The binder covers a patch of helices and adjoining loops on a transcriptional repressor from Actinomycetes, a surface that mixes arginines with threonines and small nonpolar residues.

The target, possibly a single domain of the protein: MTAHTRLALRLTPQRRAVLEALRASHDHPTAAELLSRVQQRSPGVGPATVYRTLGLLVRSGLAIEVNIGDGGGARYDGNTGPHDHLVCTRCRRVVDIVQPRPDLSGVAGTGFAVTGYDLLVYGICPDCQERWGTADAEETYPC

The starting binder: GKYDLKKLKKGNDSSIEVEIDGKPVTVEAPKKDGMLLISIIKKKGTSKKKVKELVKELKEFFKDYKKYTQYIDVEEE

Modelled complex:
């Protein structure tokens, strides 16, 4: 643990409220969604506190920032155990998945010492398939 | 202004410490993703009126930072 990590982990009650709300959120909220949830219990918590806390949590390894590339902003995962993510390109739902480590043998020629990976798998979730039909889901929805 | 805020415009994660009635107040002003994220961290019992005055001074100080979406929050430790 670095000196920066230790300082960042001395959380004000407002910052702790953000951490607790993130840990209770299993749907990978954006910062704006998390702000709304935090404010339900702690109305005095504002955007600066939420964004600052999320940054500190990611730097310290207590949260993961997930960018799905849809222009809607980063999503945050308070579950830092090993897992990958499934992203629905229609409703933007993010689902945790645990799977065998993918084959990374393609990096062998680069000389890199591999220390980790991030994997996002894109598709159409069962709810969106059911609402829009399988044929519509398979062909034309932009990301 | 009443406070020397110039250090807050230097770097990406600048902070200062000031006093309100003998109590320390930390002001942090990091910039991230087009946002200016100002936190005022005060001790319990710090005058709410004087903290509001500090908030007003910070808003004036950063009014020329128009390219940033600005947020100011007060936290208590």
């Amino acid at each position: 643990m670095t000196a920066h990590t230790r300082l960042a982990l001395r959380l004000t009650p407002q910052r702790r409220a953000v951490l607790e709300a993130l840990r209770a959120s299993h749907d990978h909220p954006t910062a704006a969604e998390l702000l709304s949830r935090v404010q339900q219990r702690s109305p005095g918590v504002g955007p600066a506190t939420v964004y600052r806390t999320l940054g500190l949590l990611v730097r310290s390894g207590l949260a993961i920032e997930v960018n799905i590339g849809d222009g809607g902003g980063a999503r945050y995962d308070g579950n830092t155990g090993p897992h990958d993510h499934l992203v629905c390109t229609r409703c933007r739902r993010v689902v945790d998945i645990v799977q065998p480590r993918p084959d990374l043998s393609g990096v062998a020629g680069t000389g890199f010492a591999v220390t980790g990976y991030d994997l996002l798998v894109y598709g159409i979730c069962p709810d969106c398939q059911e609402r829009w039909g399988t044929a519509d889901a398979e062909e034309t929805y932009p990301c | 202004g009443k406070y020397d805020l110039k250090k807050l415009k230097k770097g990406n994660d600048s902070s200062i410490e000031v006093e309100i009635d003998g109590k320390p107040v930390t002001v942090e002003a990091p910039k991230k993703d087009g946002m200016l994220l100002i936190s005022i961290i005060k001790k319990k019992g710090t005058s709410k009126k004087k903290v509001k005055e500090l908030v007003k001074e910070l808003k004036e100080f950063f009014k020329d930072y128009k390219k940033y979406t600005q947020y100011i929050d007060v936290e208590e430790e």

All structures and outcomes here are computed, and none has been checked by experiment. Each variant is built on and compared with the incumbent, the best design so far. Headings name binder positions.

## Variant 1: Tyr71 and Glu75

Arginine goes in place of both Tyr71 and Glu75, on the fourth strand. Tyr71 rests against the target's Pro47, while Glu75 forms a salt bridge with its Arg15 and hydrogen bonds with its Thr12 and Thr49. The binder is predicted to hold on far more loosely than the incumbent does. No reliable pose emerges. Added positive charge probably suits this arginine-rich surface poorly, though the substitutions cannot be judged separately.

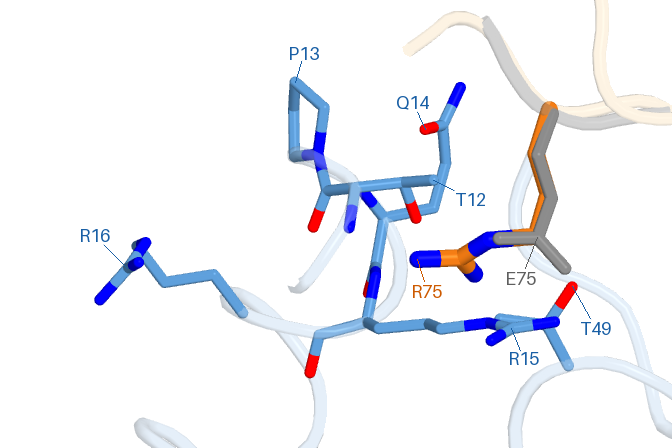
Arginine in place of Glu75, laid onto the earlier pose near the target's Thr12, Arg15 and Thr49, with the old side chain gray, the new one orange and target residues blue. In every panel, a dashed line is a polar contact in that particular model; some don't hold up in repeat predictions, and the text doesn't count them.

## Variant 2: Met35

Tryptophan goes in place of Met35, a third-strand residue lying against the target's Tyr51. The modelled interface is less stable. Trp35 finds no lasting contact, suggesting that a flexible chain fits against the tyrosine more easily than a broad, rigid ring.

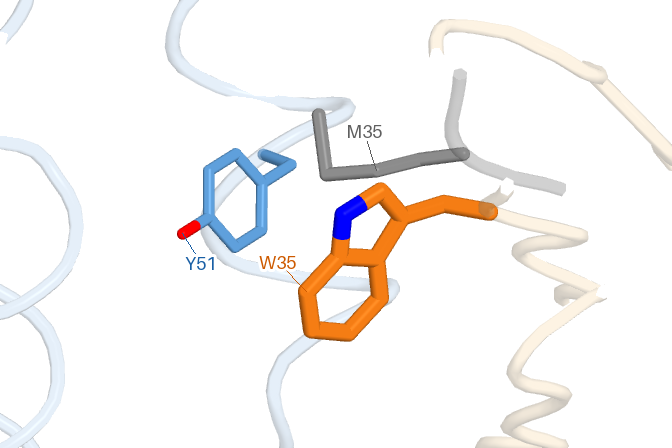
Tryptophan in place of Met35, with the target's Tyr51.

## Variant 3: Glu28 and Ser39

Aspartate goes in place of Glu28, and tyrosine in place of Ser39. From the second strand, Glu28 pairs with the target's Arg15 and Arg52; from the third, Ser39 grazes its Arg15 and Ala48. This variant is predicted to be less able to bind.

Asp28 keeps only Arg52, and Tyr39 presses against the target's Ala48, Thr49 and Arg52. The binder's Asp33 gains a hydrogen bond to the target's Tyr51, but Asp13 loses its salt bridge and Asp73 its bond to the target's Gly46. Shorter reach, added bulk or both may be responsible.

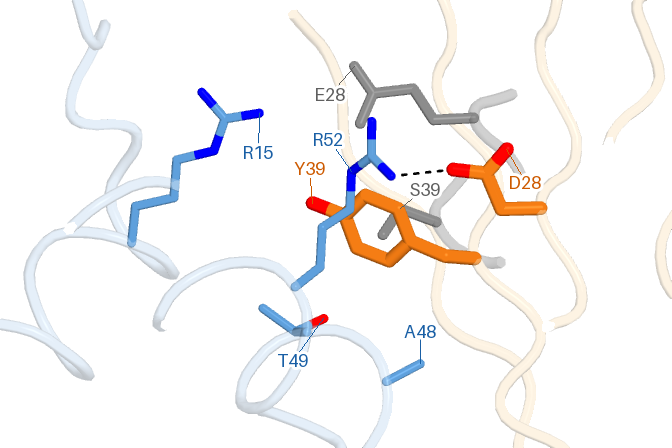
Tyrosine in place of Ser39 and aspartate in place of Glu28, with the target's Arg15, Ala48, Thr49 and Arg52.

## Variant 4: Ser39 and Glu75

Methionine goes in place of the lightly engaged Ser39, and threonine in place of Glu75, partner to the target's Thr12, Arg15 and Thr49. For predicted binding, the pair is highly detrimental. The model settles on no dependable pose. Threonine lacks glutamate's charge and reach, although methionine may contribute too.

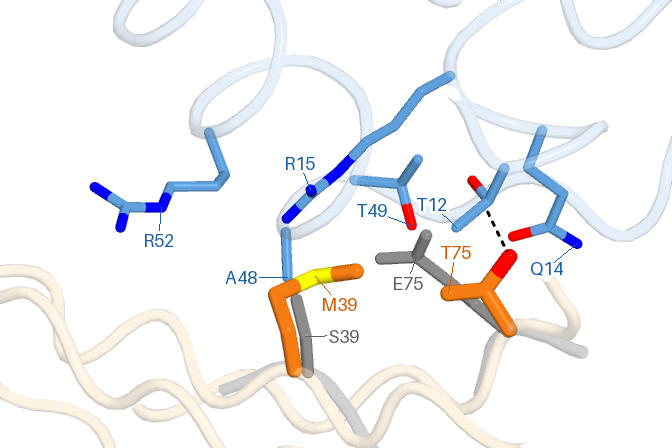
Threonine in place of Glu75 and methionine in place of Ser39, with the target's Thr12, Arg15, Thr49 and Arg52.

## Variant 5: Met35 and Tyr71

Phenylalanine goes in place of Met35, and arginine in place of Tyr71; the old residues touch the target's Tyr51 and Pro47, respectively. Here the substitutions sharply lower computed binding. The binder's placement becomes uncertain, perhaps because two neighbouring nonpolar contacts are disturbed at once.

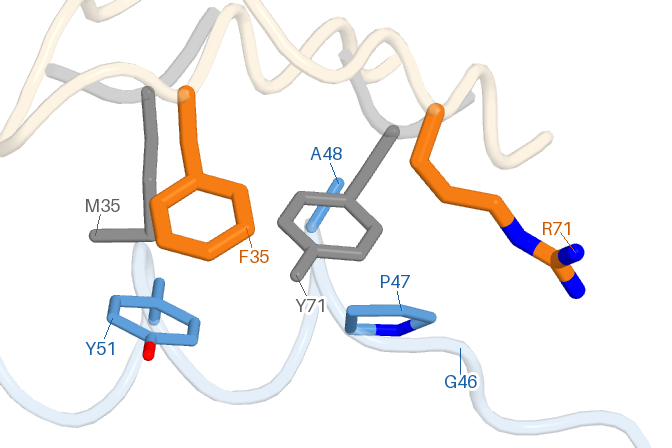
Arginine in place of Tyr71 and phenylalanine in place of Met35, with the target's Pro47 and Tyr51.

## Variant 6: Glu28 and Asp73

Methionine goes in place of Glu28, which bridges the target's Arg15 and Arg52, and valine in place of Asp73. On the fourth strand, Asp73 hydrogen bonds to the backbone of the target's Gly46, Ala48 and Thr49. The variant is dropped, with far worse predicted binding. No trustworthy pose remains, plausibly because neither new side chain can replace a carboxylate's polar bonds.

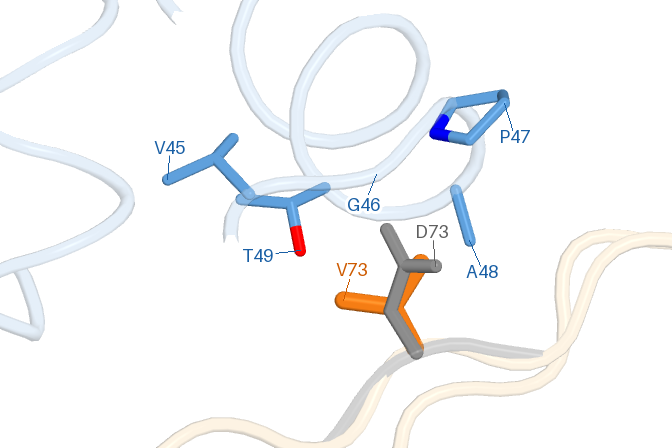
Valine in place of Asp73, laid onto the earlier pose beside the target's Gly46, Ala48 and Thr49.

## Variant 7: Asp13

Glutamate goes in place of Asp13, which forms a salt bridge from the first strand to the target's Arg52. The binder is predicted to hold on more tightly, and this variant becomes the incumbent. Glu13 keeps Arg52 and also pairs with the target's Arg59. The extra methylene apparently brings the same charge within reach of both.

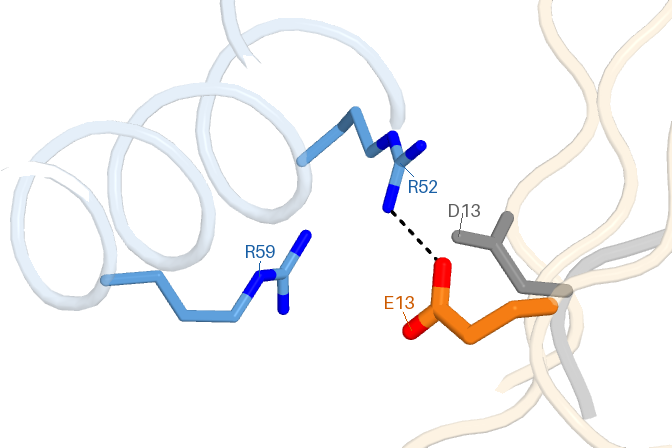
Glutamate in place of Asp13, with the target's Arg52 and Arg59.

## Variant 8: Ser39

Asparagine goes in place of Ser39, which only brushes the target's Arg15 and Ala48. The modelled interface is about as stable as before, so the incumbent stays. Asn39 sits against Ala48 and hydrogen bonds to the target's Thr49, but the binder's Pro30 loses contact with the target's Arg52. Gain and loss may cancel.

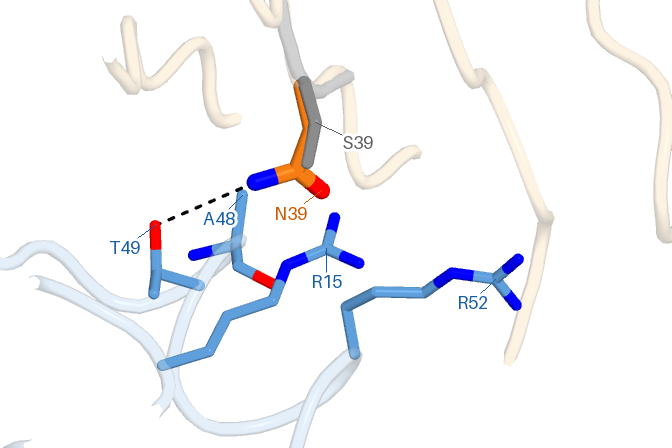
Asparagine in place of Ser39, with the target's Arg15, Ala48, Thr49 and Arg52.

## Variant 9: Tyr71 and Glu77

Asparagine goes in place of Tyr71, and glutamine in place of the terminal Glu77. In the incumbent, Tyr71 covers the target's Pro47 and Ala48, and Glu77 pairs with its Arg10. This variant is expected to be far less able to bind.

Asn71 retains only Pro47, and Gln77 has no salt bridge. The binder's Thr26 and Ile41 also let go of Arg10, though Lys32 gains contact with the target's Tyr51. Lost ring surface and lost charge could both matter.

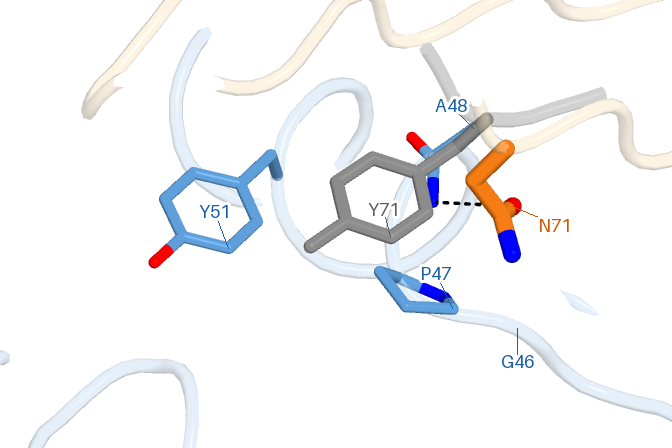
Asparagine in place of Tyr71, with the target's Pro47, Ala48 and Tyr51.

## Variant 10: Asp33

Glutamate goes in place of Asp33, a loop residue with no persistent target contact. For predicted binding, the substitution is detrimental. Glu33 has no regular partner either, yet the binder's Thr26, Ile41 and Glu77 all lose the target's Arg10. The local contacts do not explain this distant effect.

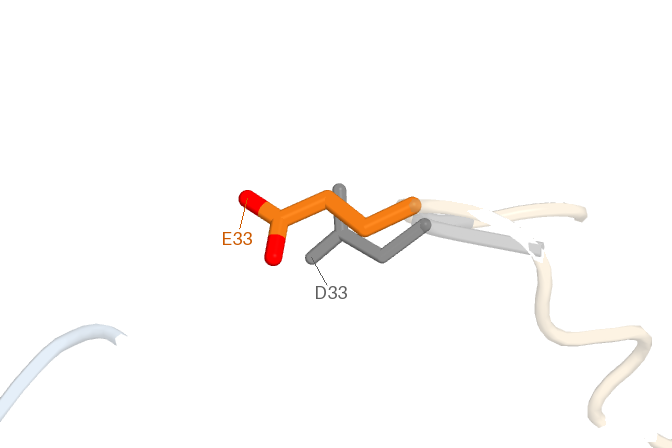
Glutamate in place of Asp33, with no target residue near enough to draw.

## Variant 11: Glu75

Tyrosine goes in place of Glu75, which nestles among the target's Thr12, Gln14, Arg15 and Thr49. Here the substitution greatly lowers computed binding. No convincing pose is found. This lone change implicates position 75 directly: a bulky neutral ring probably cannot serve a site that offers a positive charge and hydrogen bond donors.

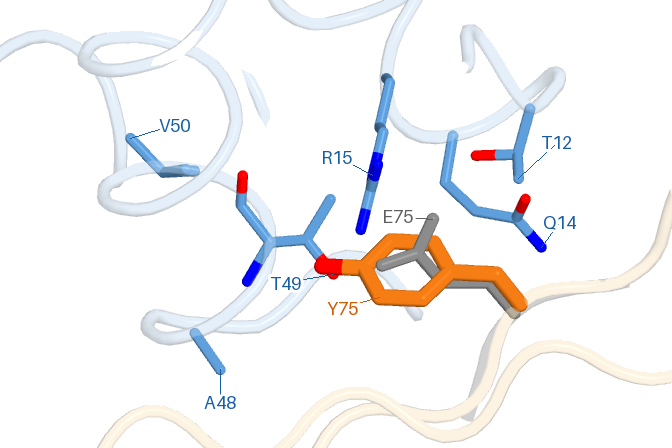
Tyrosine in place of Glu75, laid onto the earlier pose among the target's Thr12, Gln14, Arg15 and Thr49.

## Variant 12: Ile38 and Asp73

Phenylalanine goes in place of Ile38, on the third strand and scarcely touching the target's Ala48, and threonine in place of Asp73, which bonds to the target's Gly46, Ala48 and Thr49 backbone. This variant is set aside, as predicted binding is far worse. Its pose is unresolved. A hydroxyl likely cannot gather backbone NH groups as a carboxylate does, but phenylalanine could also disturb the fold.

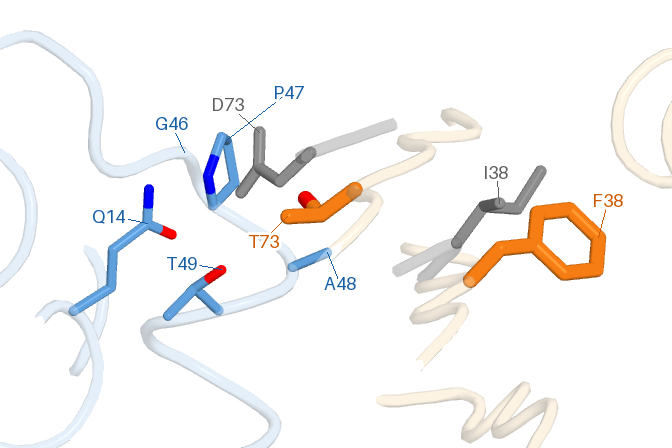
Threonine in place of Asp73 and phenylalanine in place of Ile38, with the target's Gly46, Ala48 and Thr49.

## Variant 13: Glu13 and Glu77

Glutamine goes in place of Glu13, partner to the target's Arg52 and Arg59, and histidine in place of Glu77, partner to its Arg10. The predicted hold is far looser than the incumbent's. The binder has no well-defined placement, possibly because attraction to arginines weakens at both ends of the site.

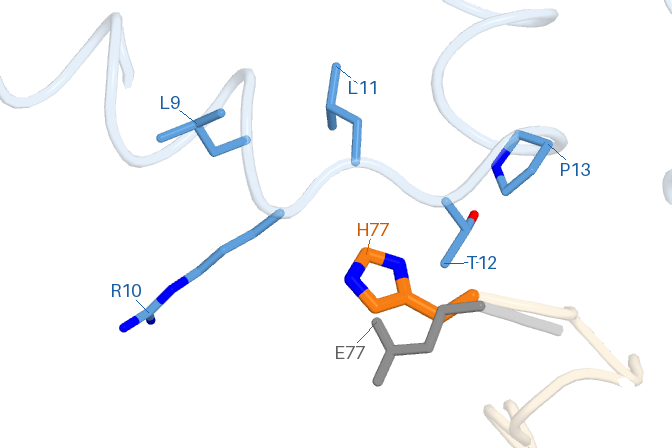
Histidine in place of Glu77, with the target's Arg10, Thr12 and Pro13.

## Variant 14: Glu13 and Glu76

Tyrosine goes in place of Glu13, which bridges the target's Arg52 and Arg59, and leucine in place of Glu76, a fourth-strand residue skimming its Thr12, Pro13 and Gln14. The modelled interface is roughly as stable as before, and the incumbent stays.

The pose shifts. Tyr13 has no lasting contact, while Leu76 makes a backbone hydrogen bond with the target's Arg15. The binder's Lys32, Leu37 and Ile41 gain contacts with the target's Tyr51, Pro47 and Arg52, respectively, which may offset the lost salt bridges.

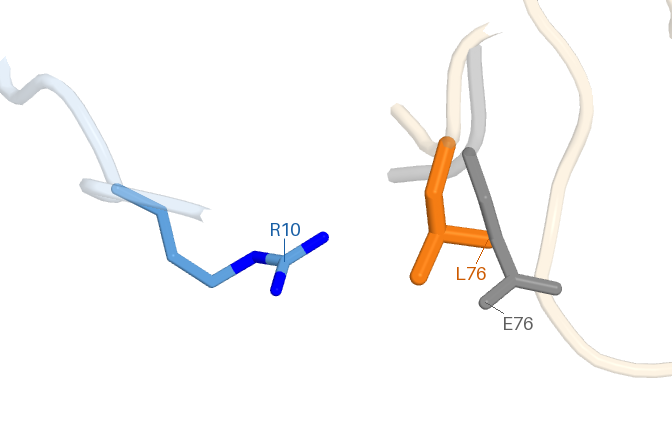
Leucine in place of Glu76, with the old binder laid onto the new pose and the target's Arg10 drawn.

## Variant 15: Pro30 and Ser39

Leucine goes in place of Pro30, a second-strand residue resting on the target's Arg52, and asparagine in place of Ser39, which grazes its Arg15 and Ala48. This variant is predicted to be better able to bind and becomes the incumbent, carrying Glu13 with it.

Asn39 hydrogen bonds to the target's Ala48 backbone and Thr49. Leu30 hardly meets Arg52, but Asn39 and Glu28 now lie against it, while Glu75 gives up its bond to Thr49. Since asparagine alone was neutral, leucine may help it settle, though leucine is never tested alone.

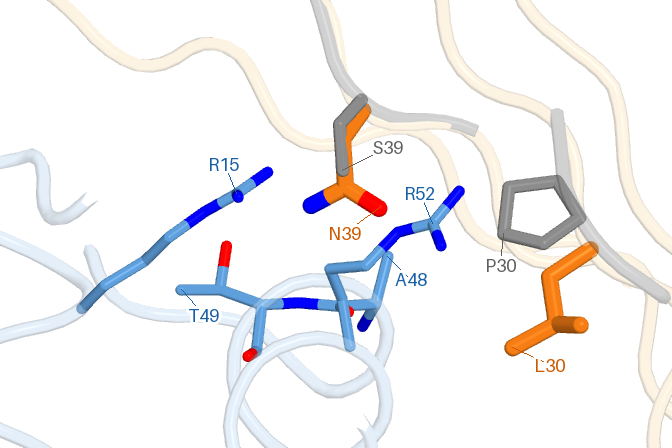
Asparagine in place of Ser39 and leucine in place of Pro30, with the target's Ala48, Thr49 and Arg52.

## Variant 16: Glu28 and Ile41

Aspartate goes in place of Glu28, which pairs with the target's Arg15 and Arg52, and alanine in place of Ile41, which leans on its Arg10 from the third strand. For predicted binding, the pair is strongly detrimental. Asp28 keeps both salt bridges, whereas Ala41 loses Arg10. That points toward lost nonpolar contact without isolating it.

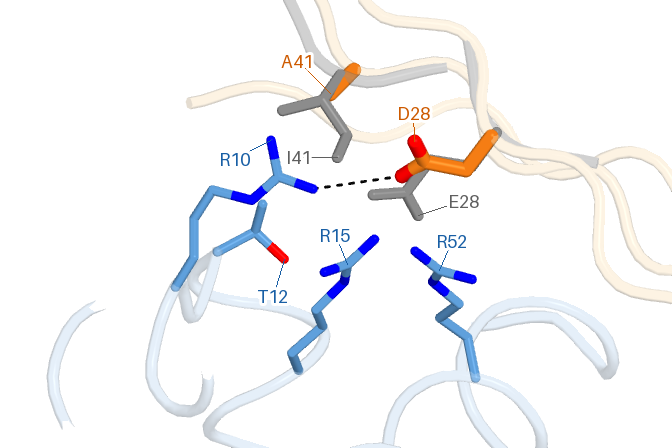
Aspartate in place of Glu28 and alanine in place of Ile41, with the target's Arg10, Arg15 and Arg52.

## Variant 17: Glu28 and Ile41

Asparagine goes in place of Glu28, partner to the target's Arg15 and Arg52, and glutamine in place of Ile41, which contacts its Arg10. Here computed binding falls steeply. Asn28 touches Arg52 without a salt bridge, Gln41 leaves Arg10, and the binder's Glu13 loses both its arginines. Removing charge and nonpolar contact together seems to unsettle the wider interface.

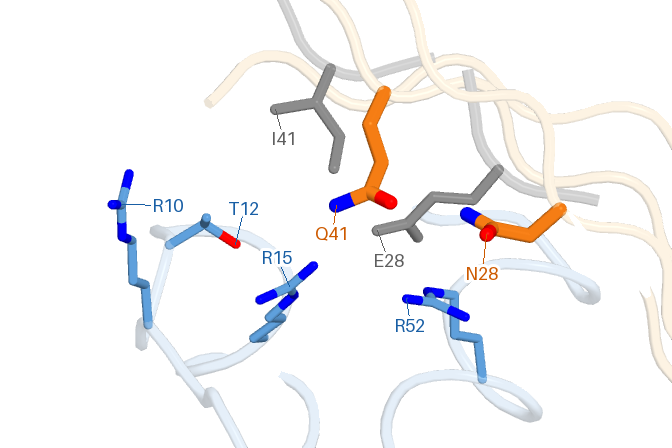
Asparagine in place of Glu28 and glutamine in place of Ile41, with the target's Arg10, Arg15 and Arg52.

## Variant 18: Asn39

Glutamine goes in place of Asn39, which hydrogen bonds to the target's Ala48 backbone and Thr49. The variant is dropped, with far weaker predicted binding. Gln39 bonds to Thr49 and the target's Arg15 but loses the backbone bond. The binder's Glu75 regains Thr49 yet loses its salt bridge to Arg15, suggesting that the longer amide intrudes on that pairing.

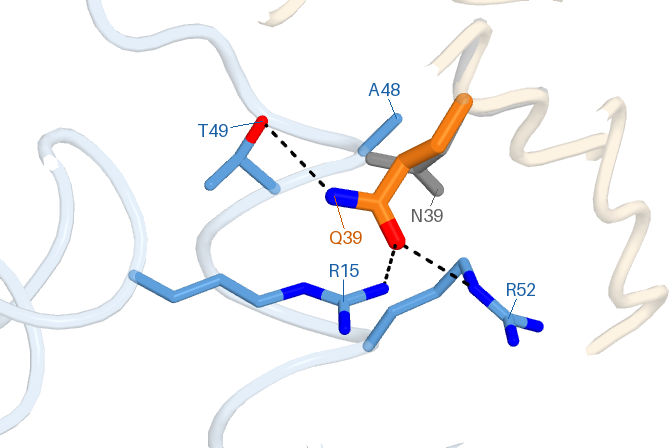
Glutamine in place of Asn39, with the target's Arg15, Ala48, Thr49 and Arg52.

## What the target wants

The best design overall is variant 15, carrying Glu13, Leu30 and Asn39. Its interface is modelled with confidence, and its predicted binding is far better than the starting binder's.

The final binder: GKYDLKKLKKGNESSIEVEIDGKPVTVEALKKDGMLLINIIKKKGTSKKKVKELVKELKEFFKDYKKYTQYIDVEEE

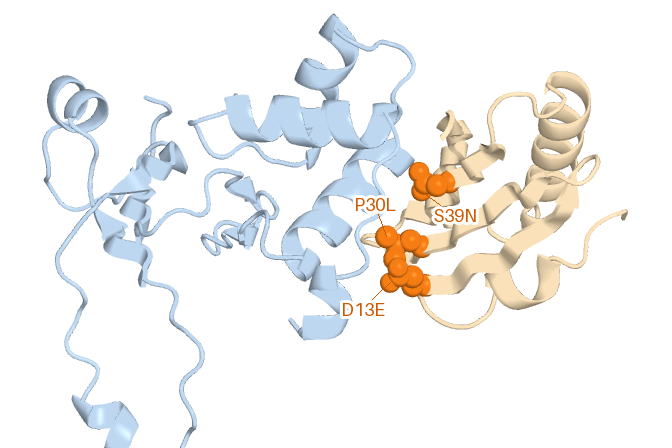
The whole final complex, with the target pale blue, the binder pale orange and the side chains that differ from the start as orange spheres.

The predictions favor acids facing the target's arginines: Glu13 for Arg52 and Arg59, Glu28 for Arg15 and Arg52, Glu75 for Arg15, and Glu77 for Arg10. They also favor the binder's Asp73 and Asn39, short polar side chains that bond to the backbone around the target's Ala48. Single substitutions support glutamate at 13 and 75, although a shifted pose manages without Glu13. The evidence at 28, 73 and 77 comes from paired changes, and Asn39 brings a gain only alongside Leu30.

Around this polar core, the predictions favor keeping the binder's Met35 and Leu37 against the target's Tyr51, Tyr71 against its Pro47, and Ile41 and Thr26 against its Arg10. They generally disfavor removing the interface acids, adding arginine, putting a large ring at 35, or extending position 39 beyond asparagine. Even a conservative loop change, as at Asp33, can weaken predicted binding.